The starting design is a nanobody set against a dynein light chain from Echinostomatoidea.

Target: MDETSAVVQGCTMSDEMLEDAVFTAAEAMEKFEQNRDVATYIKREFDRKHSETWHCIVGRDYGSFISHEAEHFVDFKSGDRAVLLYRTC

Starting design: QVQLVESGGGLVQAGGSLRLSCTASGRTSSILIDAWFRQAPGKEREFLATVRVRNGDAYYMDSVKGRFTISRDKGKNTVYLQMDSLKPEDTAVYYCTALARDSNAYWYWGQGTQVTVSS

Co-folded model of the target and the binder:
């Protein structure tokens, strides 16, 4: 019973941008079954809405360590999948 | 910190309706998004619907669109899931969730409430 909260591993983006990430991930997961396609959709939507260049990883169990532009990073879980979304120059 | 408590689950016949409630307590002003998930036995958790606290915009997965409605009562810190036209495949444990931002953002989960739809 330790699932009473899912921890966002890190987040430096604005509240509205974080909300957009969650909504975009939900939309992506509805449209696509494969993690690669989900990640592609999220990355492309963020490039369009929030200026290039974004990167996205979707998976269930992975380690990550990345460099990102300040204020443009989130790492969160959506159901049983993790979404890492960040921007670089 | 945010605590979430669901209620309103139970047994219902196919074609029927239920309304789930989820009351938040603690640092409720930090909540950005409310959402509902469900998990049927032996399956992964399934995202169902979400709503932005800021403006009330909602998004629904196709599996529940047109049948389920998420809403909030800001005065009571309560989010609802109205479930209409229920089907046996809707049988699951339903979880209220909230994304809240303090310094970091955290997803908080309720304990879950069982919904069973009989044919």
């Amino acid at each position: 019973m330790d699932e009473t909260s899912a921890v966002v591993q890190g987040c430096t983006m604005s509240d509205e941008m974080l909300e957009d990430a969650v909504f975009t991930a939900a939309e992506a997961m509805e449209k696509f079954e494969q993690n690669r396609d989900v990640a592609t959709y999220i990355k492309r939507e963020f490039d369009r809405k929030h200026s290039e260049t974004w990167h996205c990883i979707v998976g269930r169990d992975y380690g990550s360590f990345i460099s990102h532009e300040a204020e443009h990073f989130v790492d969160f879980k959506s159901g049983d999948r993790a979404v890492l979304l960040y921007r670089t120059c | 910190q945010v605590q979430l408590v669901e209620s309103g689950g139970g047994l219902v016949q196919a074609g029927g309706s239920l309304r789930l409630s989820c009351t938040a307590s603690g640092r409720t002003s930090s909540i950005l998004i409310d959402a509902w998930f469900r998990q049927a036995p032996g399956k992964e958790r399934e995202f169902l619907a979400t709503v932005r606290v800021r403006n009330g915009d909602a998004y629904y997965m196709d599996s529940v669109k047109g049948r389920f409605t998420i809403s909030r009562d800001k005065g009571k810190n309560t989010v609802y899931l109205q479930m209409d036209s229920l089907k046996p495949e809707d049988t699951a444990v339903y979880y209220c969730t909230a994304l809240a931002r303090d310094s970091n953002a955290y997803w908080y989960w309720g304990q879950g409430t069982q919904v069973t739809v009989s044919s």

Numbering runs sequentially along each chain, not by an antibody scheme. All structures and effects described here come from computed predictions of the interface, not from measurements.

The binder's CDR1 and CDR2 lie along a target helix that offers acidic residues (D15, E16, E19, D20) and nonpolar ones (L18, V22, F23, A26). CDR3 reaches the helix's start and the target's N-terminal loop, while the framework meets target E30, R60 and D80. Every mutation is in the binder, and each mutant is built from the running best and compared with it.

## Mutant 1: Y59W

Q: Would Y59W be a step backward for this binder?

A: No, it is a predicted step forward and becomes the running best. In CDR2, Y59 rests on target F23, A26 and E27. Tryptophan keeps these and reaches E30, so its larger ring probably covers the helix better.

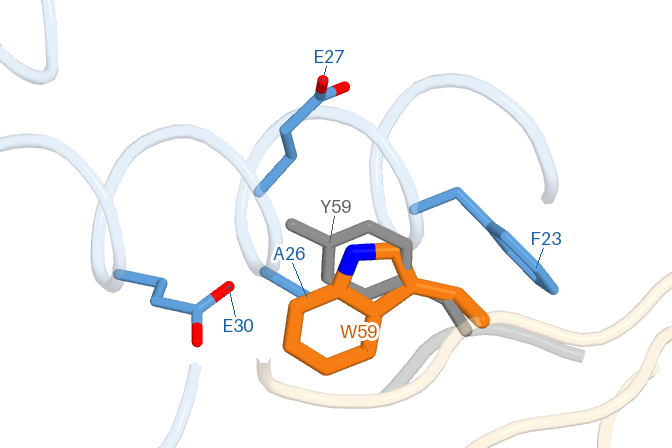
Y59W beside target F23, A26, E27 and E30, with the old side chain gray, the new one orange and target residues blue. Only one of the repeated predictions is pictured each time, with dashes for its possible hydrogen bonds; some don't hold up in repeat predictions, and the text doesn't count them.

## Mutant 2: Y108L

Q: Does Y108L impair binding to the target?

A: Yes, predicted binding is impaired, and the mutation is dropped. Y108 in CDR3 lies against target S5, whereas leucine finds no lasting partner. The framework also loses its salt bridge from E44 to target R60 and its hydrogen bond from R45 to target D80. The flat ring may help seat this side of the binder.

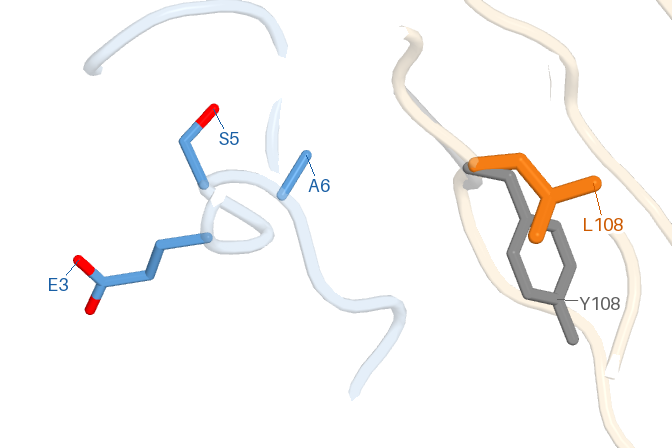
Y108L near target E3, S5 and A6.

## Mutant 3: T50L

Q: How is binding affected by T50L?

A: Positively, in the model, making Y59W/T50L the running best. T50 in CDR2 touches target F23, and leucine adds V22. A longer, nonpolar side chain seems to suit this greasy patch. Elsewhere, binder F47 picks up target M29, and W107 picks up target F76.

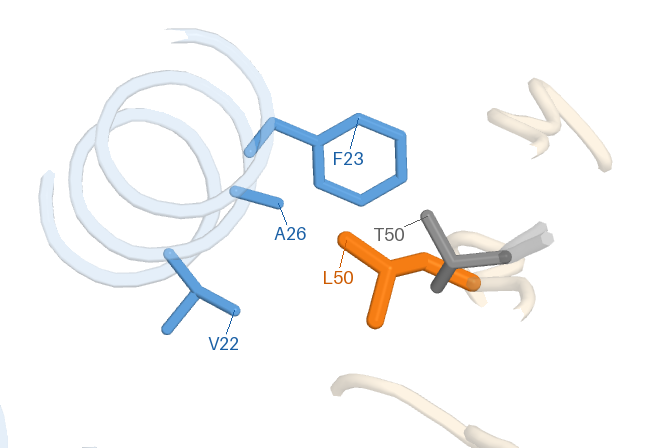
T50L with target V22, F23 and A26.

## Mutant 4: R54G/L99T/R101G

Q: Does R54G/L99T/R101G strengthen binding?

A: No, predicted binding is far weaker, and the mutant is discarded. Beforehand, R54 in CDR2 forms salt bridges with target E16 and E19. In CDR3, L99 touches target L18, while R101 pairs with D15 and hydrogen-bonds to the M13 and S14 backbone. The mutant cannot be placed reliably, so its contacts are unknown. Removing positive charge opposite an acidic surface is a plausible cause, but no mutation is isolated.

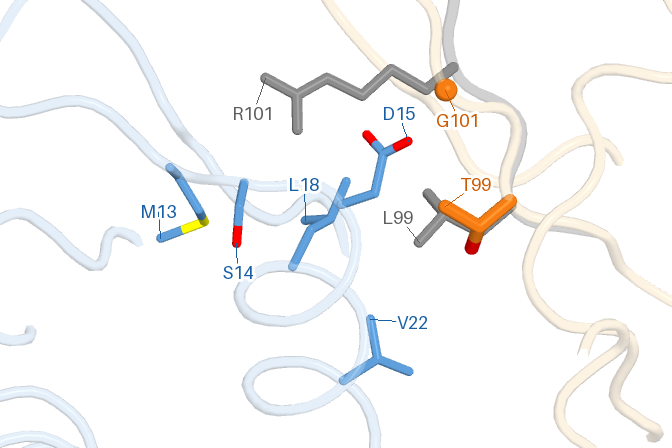
R101G and L99T, laid onto the earlier pose, near target M13, S14, D15, L18 and V22.

## Mutant 5: I33T

Q: Is I33T a poorer binder than the running best?

A: Yes, it is predicted to be poorer and is not kept. I33 in CDR1 nestles against target E19, V22 and F23. Threonine hydrogen-bonds to E19 and retains F23, but V22 slips away and the binder shifts. The polar bond apparently cannot replace isoleucine's nonpolar fit.

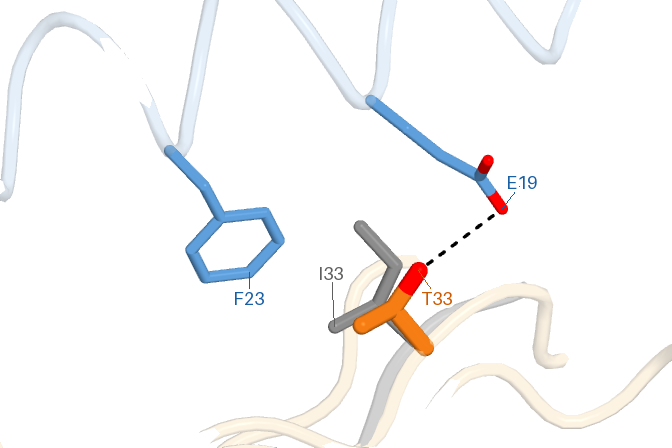
I33T with target E19 and F23, the old binder overlaid on the new pose.

## Mutant 6: R101K

Q: Would R101K set this binder back?

A: No, the prediction is more like standing still, so R101 stays. Lysine preserves the salt bridge to target D15 and the hydrogen bond to the M13 backbone, trading the S14 bond for contact with L18. Either long, positive side chain seems to serve.

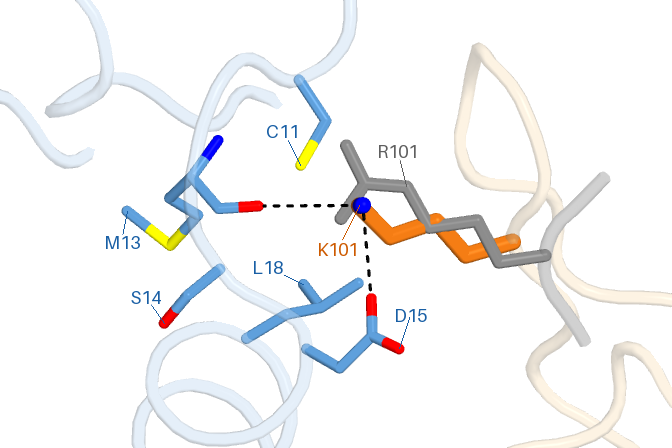
R101K among target C11, M13, S14, D15 and L18.

## Mutant 7: L50Y/D57P/R101Q

Q: Does L50Y/D57P/R101Q impair binding?

A: Yes, severely in the model, and none is adopted. Tyrosine at 50 keeps target F23 but loses V22. D57 in CDR2 only grazes F23, and proline makes no consistent contact. Glutamine at 101 still bonds to the target's M13 backbone, but reduces the D15 salt bridge to a hydrogen bond. Poorer packing, lost charge or a stiffened loop could each contribute.

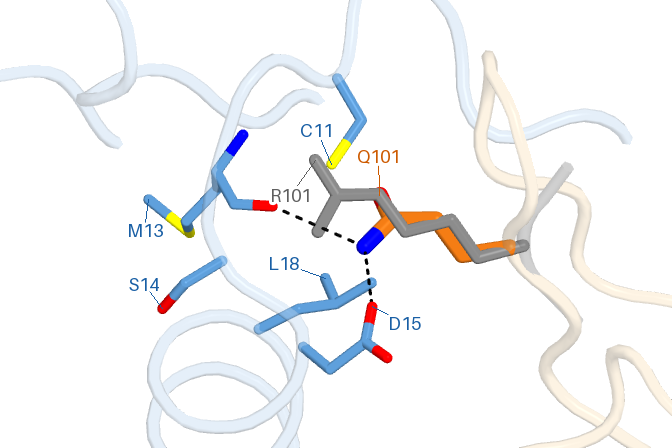
R101Q near target M13, S14, D15 and L18, with the old binder superimposed on the new pose.

## Mutant 8: Y106D

Q: How is binding affected by Y106D?

A: It isn't, really, according to the prediction, and the running best stands. Neither residue at this CDR3 position holds on to the target, which probably explains the tolerance. Binder F37 and F47 lose target S78 and M29 respectively, so those contacts alone say little about an outcome.

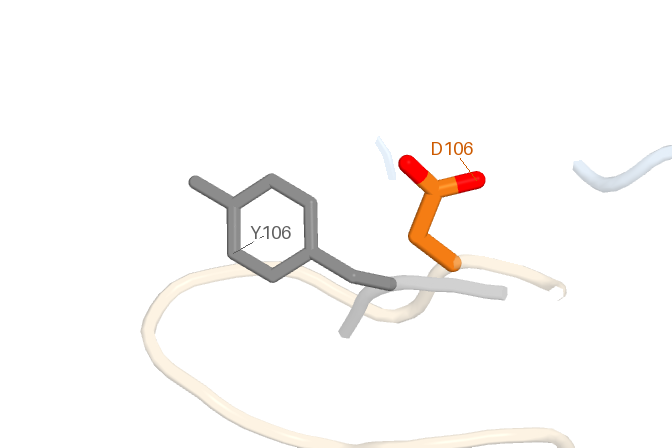
Y106D, with no target residue close enough to draw.

## Mutant 9: R54M

Q: Does R54M strengthen binding?

A: No, computed binding gets much weaker, so R54 stays. Methionine is long and flexible but uncharged. The salt bridges to target E16 and E19 vanish, and it makes no stable contact in their place. This single mutation suggests that length without positive charge is not enough here.

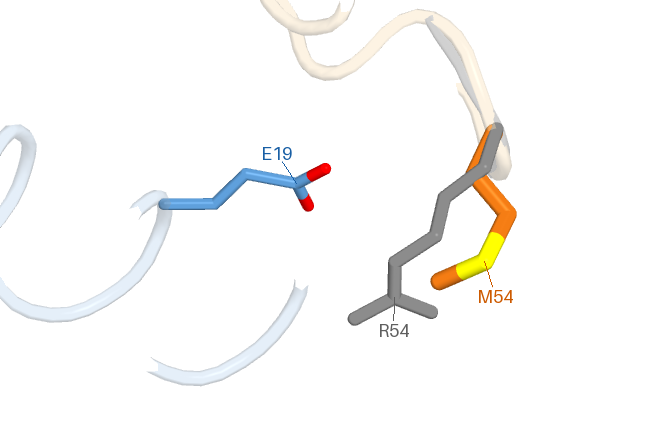
R54M near target E19, the old binder laid onto the new pose.

## Mutant 10: I33M

Q: Is I33M a poorer binder than the running best?

A: Yes, a poorer one in the model, and it is set aside. Methionine touches target E19, V22 and F23 just as isoleucine does, so the contacts do not explain the loss. Isoleucine's stiffer, branched shape may fit better.

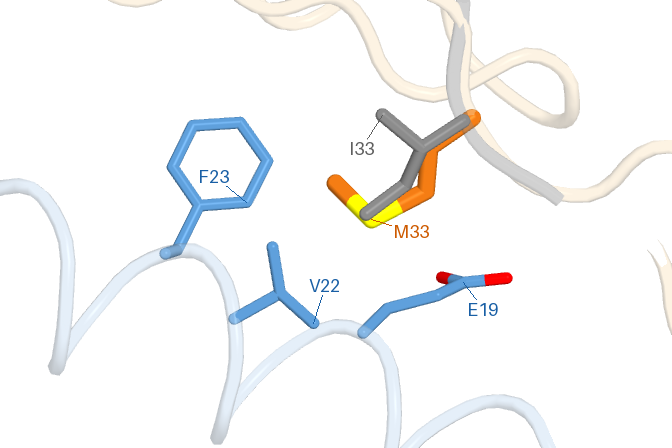
I33M against target E19, V22 and F23, with the old binder overlaid on the new pose.

## Mutant 11: I33F/L50F/R54N

Q: Would I33F/L50F/R54N be a step backward?

A: Yes, a large predicted one, and it is dropped. Phenylalanine at 33 retains only target V22, and at 50 only F23. Asparagine at 54 loses the bridges to target E16 and E19, and binder R52 also lets go of target D20 and F23. The rings may crowd the helix, though the missing arginine could account for much of the loss.

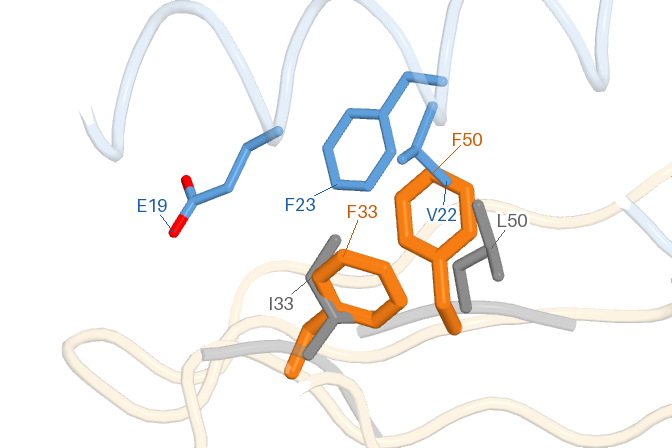
I33F and L50F beside target E19, V22 and F23, the old binder superimposed on the new pose.

## Mutant 12: R52V

Q: Does R52V impair binding?

A: Yes, predicted binding suffers badly, so R52 stays. This CDR2 arginine forms salt bridges with target E19 and D20 while lying against F23. Valine merely touches E19, and binder I33 loses target E19 and F23 too. Arginine seems to supply both charge and packing.

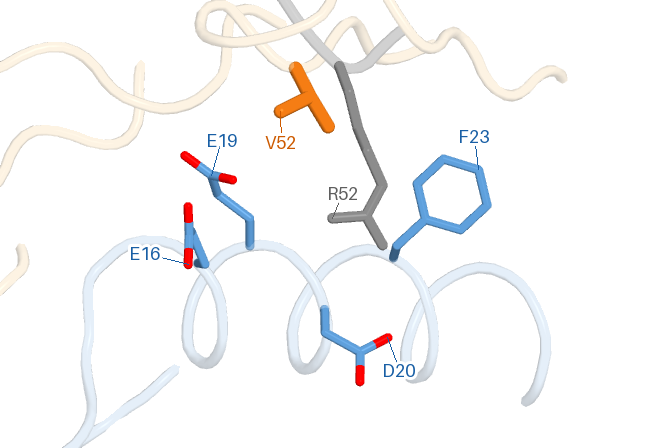
R52V with target E16, E19, D20 and F23.

## Mutant 13: I33L/R54S/W59Y

Q: What does I33L/R54S/W59Y do to binding?

A: It lowers predicted binding sharply and is not kept. Leucine at 33 has the same partners as isoleucine. Serine at 54 only brushes target E19, with no salt bridges, and tyrosine at 59 touches E27 instead of E30. The lost charge is a likely contributor, given R54M, but the effects cannot be separated.

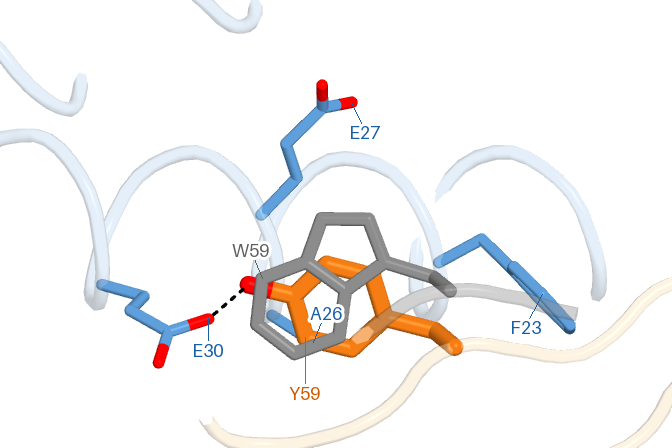
W59Y alongside target F23, A26, E27 and E30.

## Mutant 14: W107M

Q: Does W107M strengthen binding?

A: No, modelled binding is far weaker, and W107 stays. This CDR3 tryptophan spans V22 on the target's helix and F76 on a strand. Methionine touches V7 instead, the binder moves, and its E44 loses the salt bridge to target R60. A broad ring may be what steadies the pose.

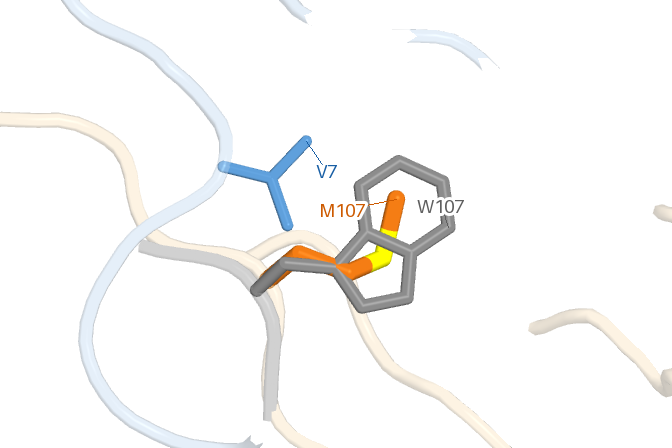
W107M near target V7, the old binder laid onto the new pose.

## Mutant 15: R54S/W59Y/W107F

Q: Is R54S/W59Y/W107F a poorer binder than the running best?

A: Yes, it is expected to be poorer and is dropped. Serine at 54 again forfeits the salt bridges, while tyrosine at 59 hydrogen-bonds to target E30. Phenylalanine at 107 keeps target V22 and F76, adding V8 and a backbone bond with A6. The loss is milder than with I33L/R54S/W59Y, but whether W107F or retaining I33 makes the difference is unresolved.

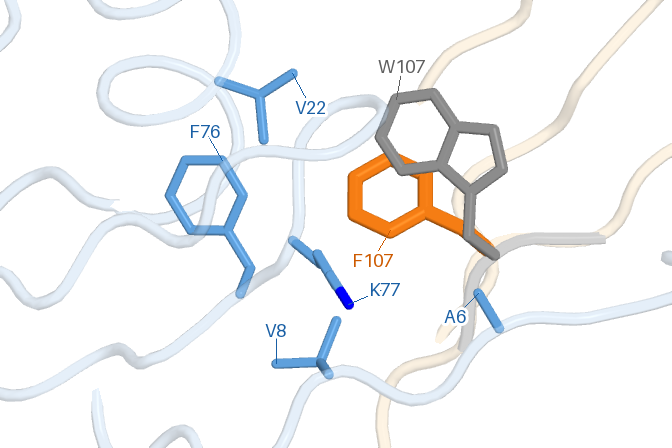
W107F among target A6, V8, V22, F76 and K77, with the old binder overlaid on the new pose.

## Mutant 16: R52I

Q: Would R52I set this binder back?

A: Yes, a long way in the prediction, so it is not adopted. Like valine, isoleucine touches target E19 but loses F23 and the salt bridges to E19 and D20. A little more nonpolar bulk apparently cannot replace arginine's reach and charge.

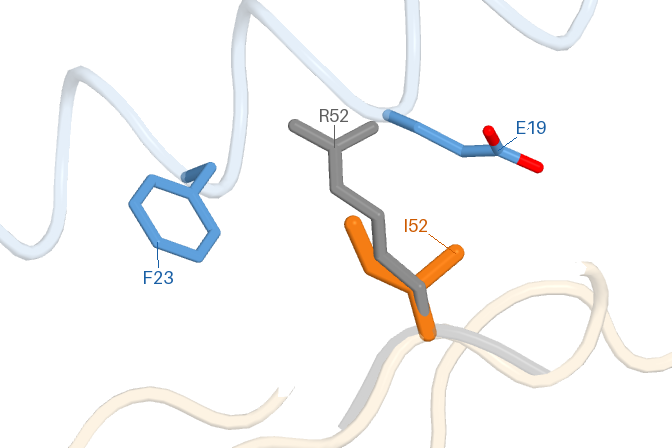
R52I beside target E19 and F23, the old binder superimposed on the new pose.

## Mutant 17: L32V

Q: Does L32V impair binding?

A: Yes, computed binding is impaired, and the running best stands. L32 in CDR1 lies against target D15 and E19, while valine reaches only D15. Binder R54 also stops resting against target E16. Valine may simply be too short.

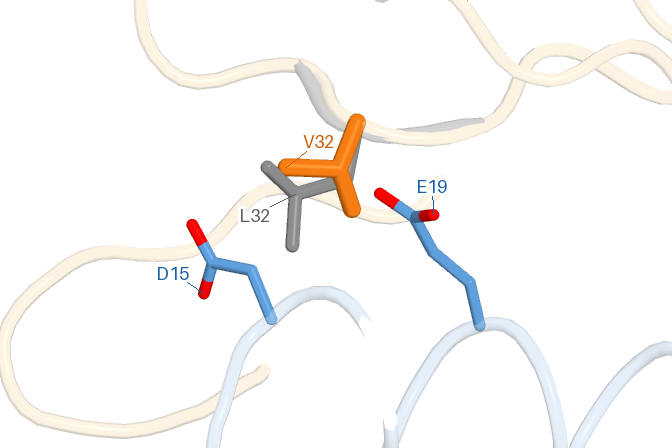
L32V with target D15 and E19, the old binder laid onto the new pose.

## Mutant 18: W59Y

Q: How is binding affected by W59Y alone?

A: Negatively, in the model, so W59 stays. Tyrosine keeps target F23 and A26, touches E27 and hydrogen-bonds to E30 instead of lying against it. As in the first mutant, tryptophan's wider surface seems preferable, even to a hydrogen bond.

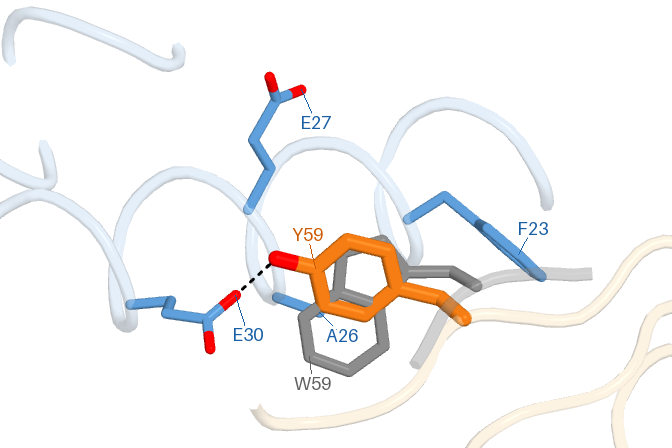
W59Y next to target F23, A26, E27 and E30.

## Mutant 19: L32I/V51T/L99V

Q: Does L32I/V51T/L99V strengthen binding?

A: Yes, predicted binding strengthens, and this becomes the running best. Isoleucine at 32 keeps target D15 and exchanges E19 for L18, which position 99 only skims once it is valine. Position 51 in CDR2 grazes target F23 before and after. Elsewhere, binder R45 gains a salt bridge to target D80 and W107 reaches target S78, while I33 loses target F23. The helix packing may be better shared, but no single mutation can take the credit.

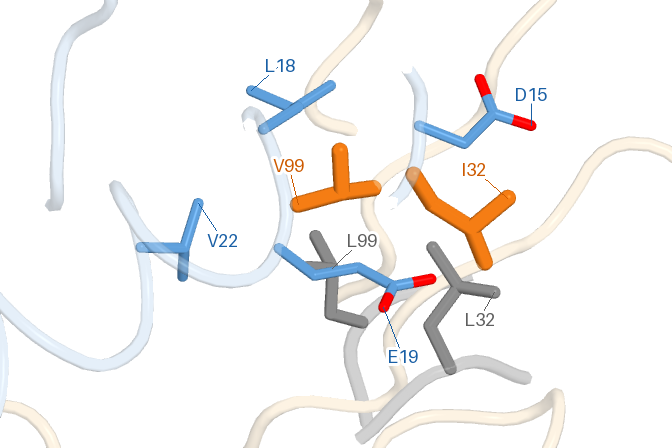
L32I and L99V near target D15, L18, E19 and V22.

## What this target wants

The best design overall carries L32I/T50L/V51T/Y59W/L99V. It is predicted to bind far better than the start, though its modelled interface is only moderately certain.

Final design: QVQLVESGGGLVQAGGSLRLSCTASGRTSSIIIDAWFRQAPGKEREFLALTRVRNGDAWYMDSVKGRFTISRDKGKNTVYLQMDSLKPEDTAVYYCTAVARDSNAYWYWGQGTQVTVSS

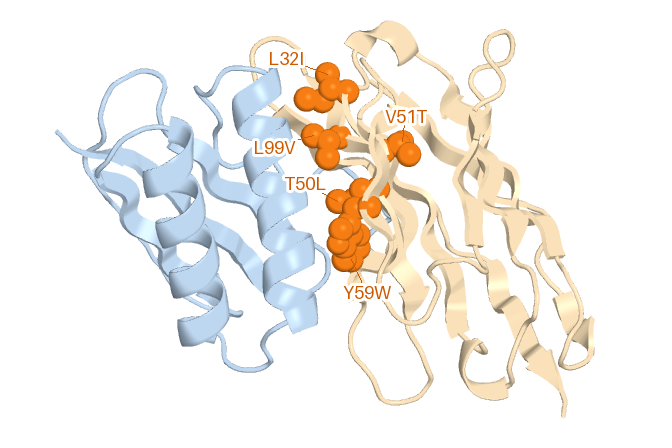
The final complex, with the target pale blue, the binder pale orange and side chains that differ from the start as orange spheres.

The predictions favor long, positive side chains facing the acidic start of the target helix: binder R52 for target E19 and D20, R54 for E16 and E19, and arginine or lysine at 101 for D15.

Along the helix they favor fitted nonpolar residues: isoleucine at 33 and leucine at 50 around target V22 and F23, and tryptophan at 59 reaching from F23 to E30. Position 32 does well with leucine, or with isoleucine alongside V51T/L99V. In CDR3 they favor keeping the rings of W107, against target V22 and F76, and Y108, beside the N-terminal loop. Position 106 tolerates aspartate.

They disfavor uncharged replacements at 52 and 54, valine at 32, threonine or methionine at 33, and trading the rings at 107 and 108 for aliphatic chains. Rings at 33 and 50 look unpromising too, but appear only in combination with other mutations.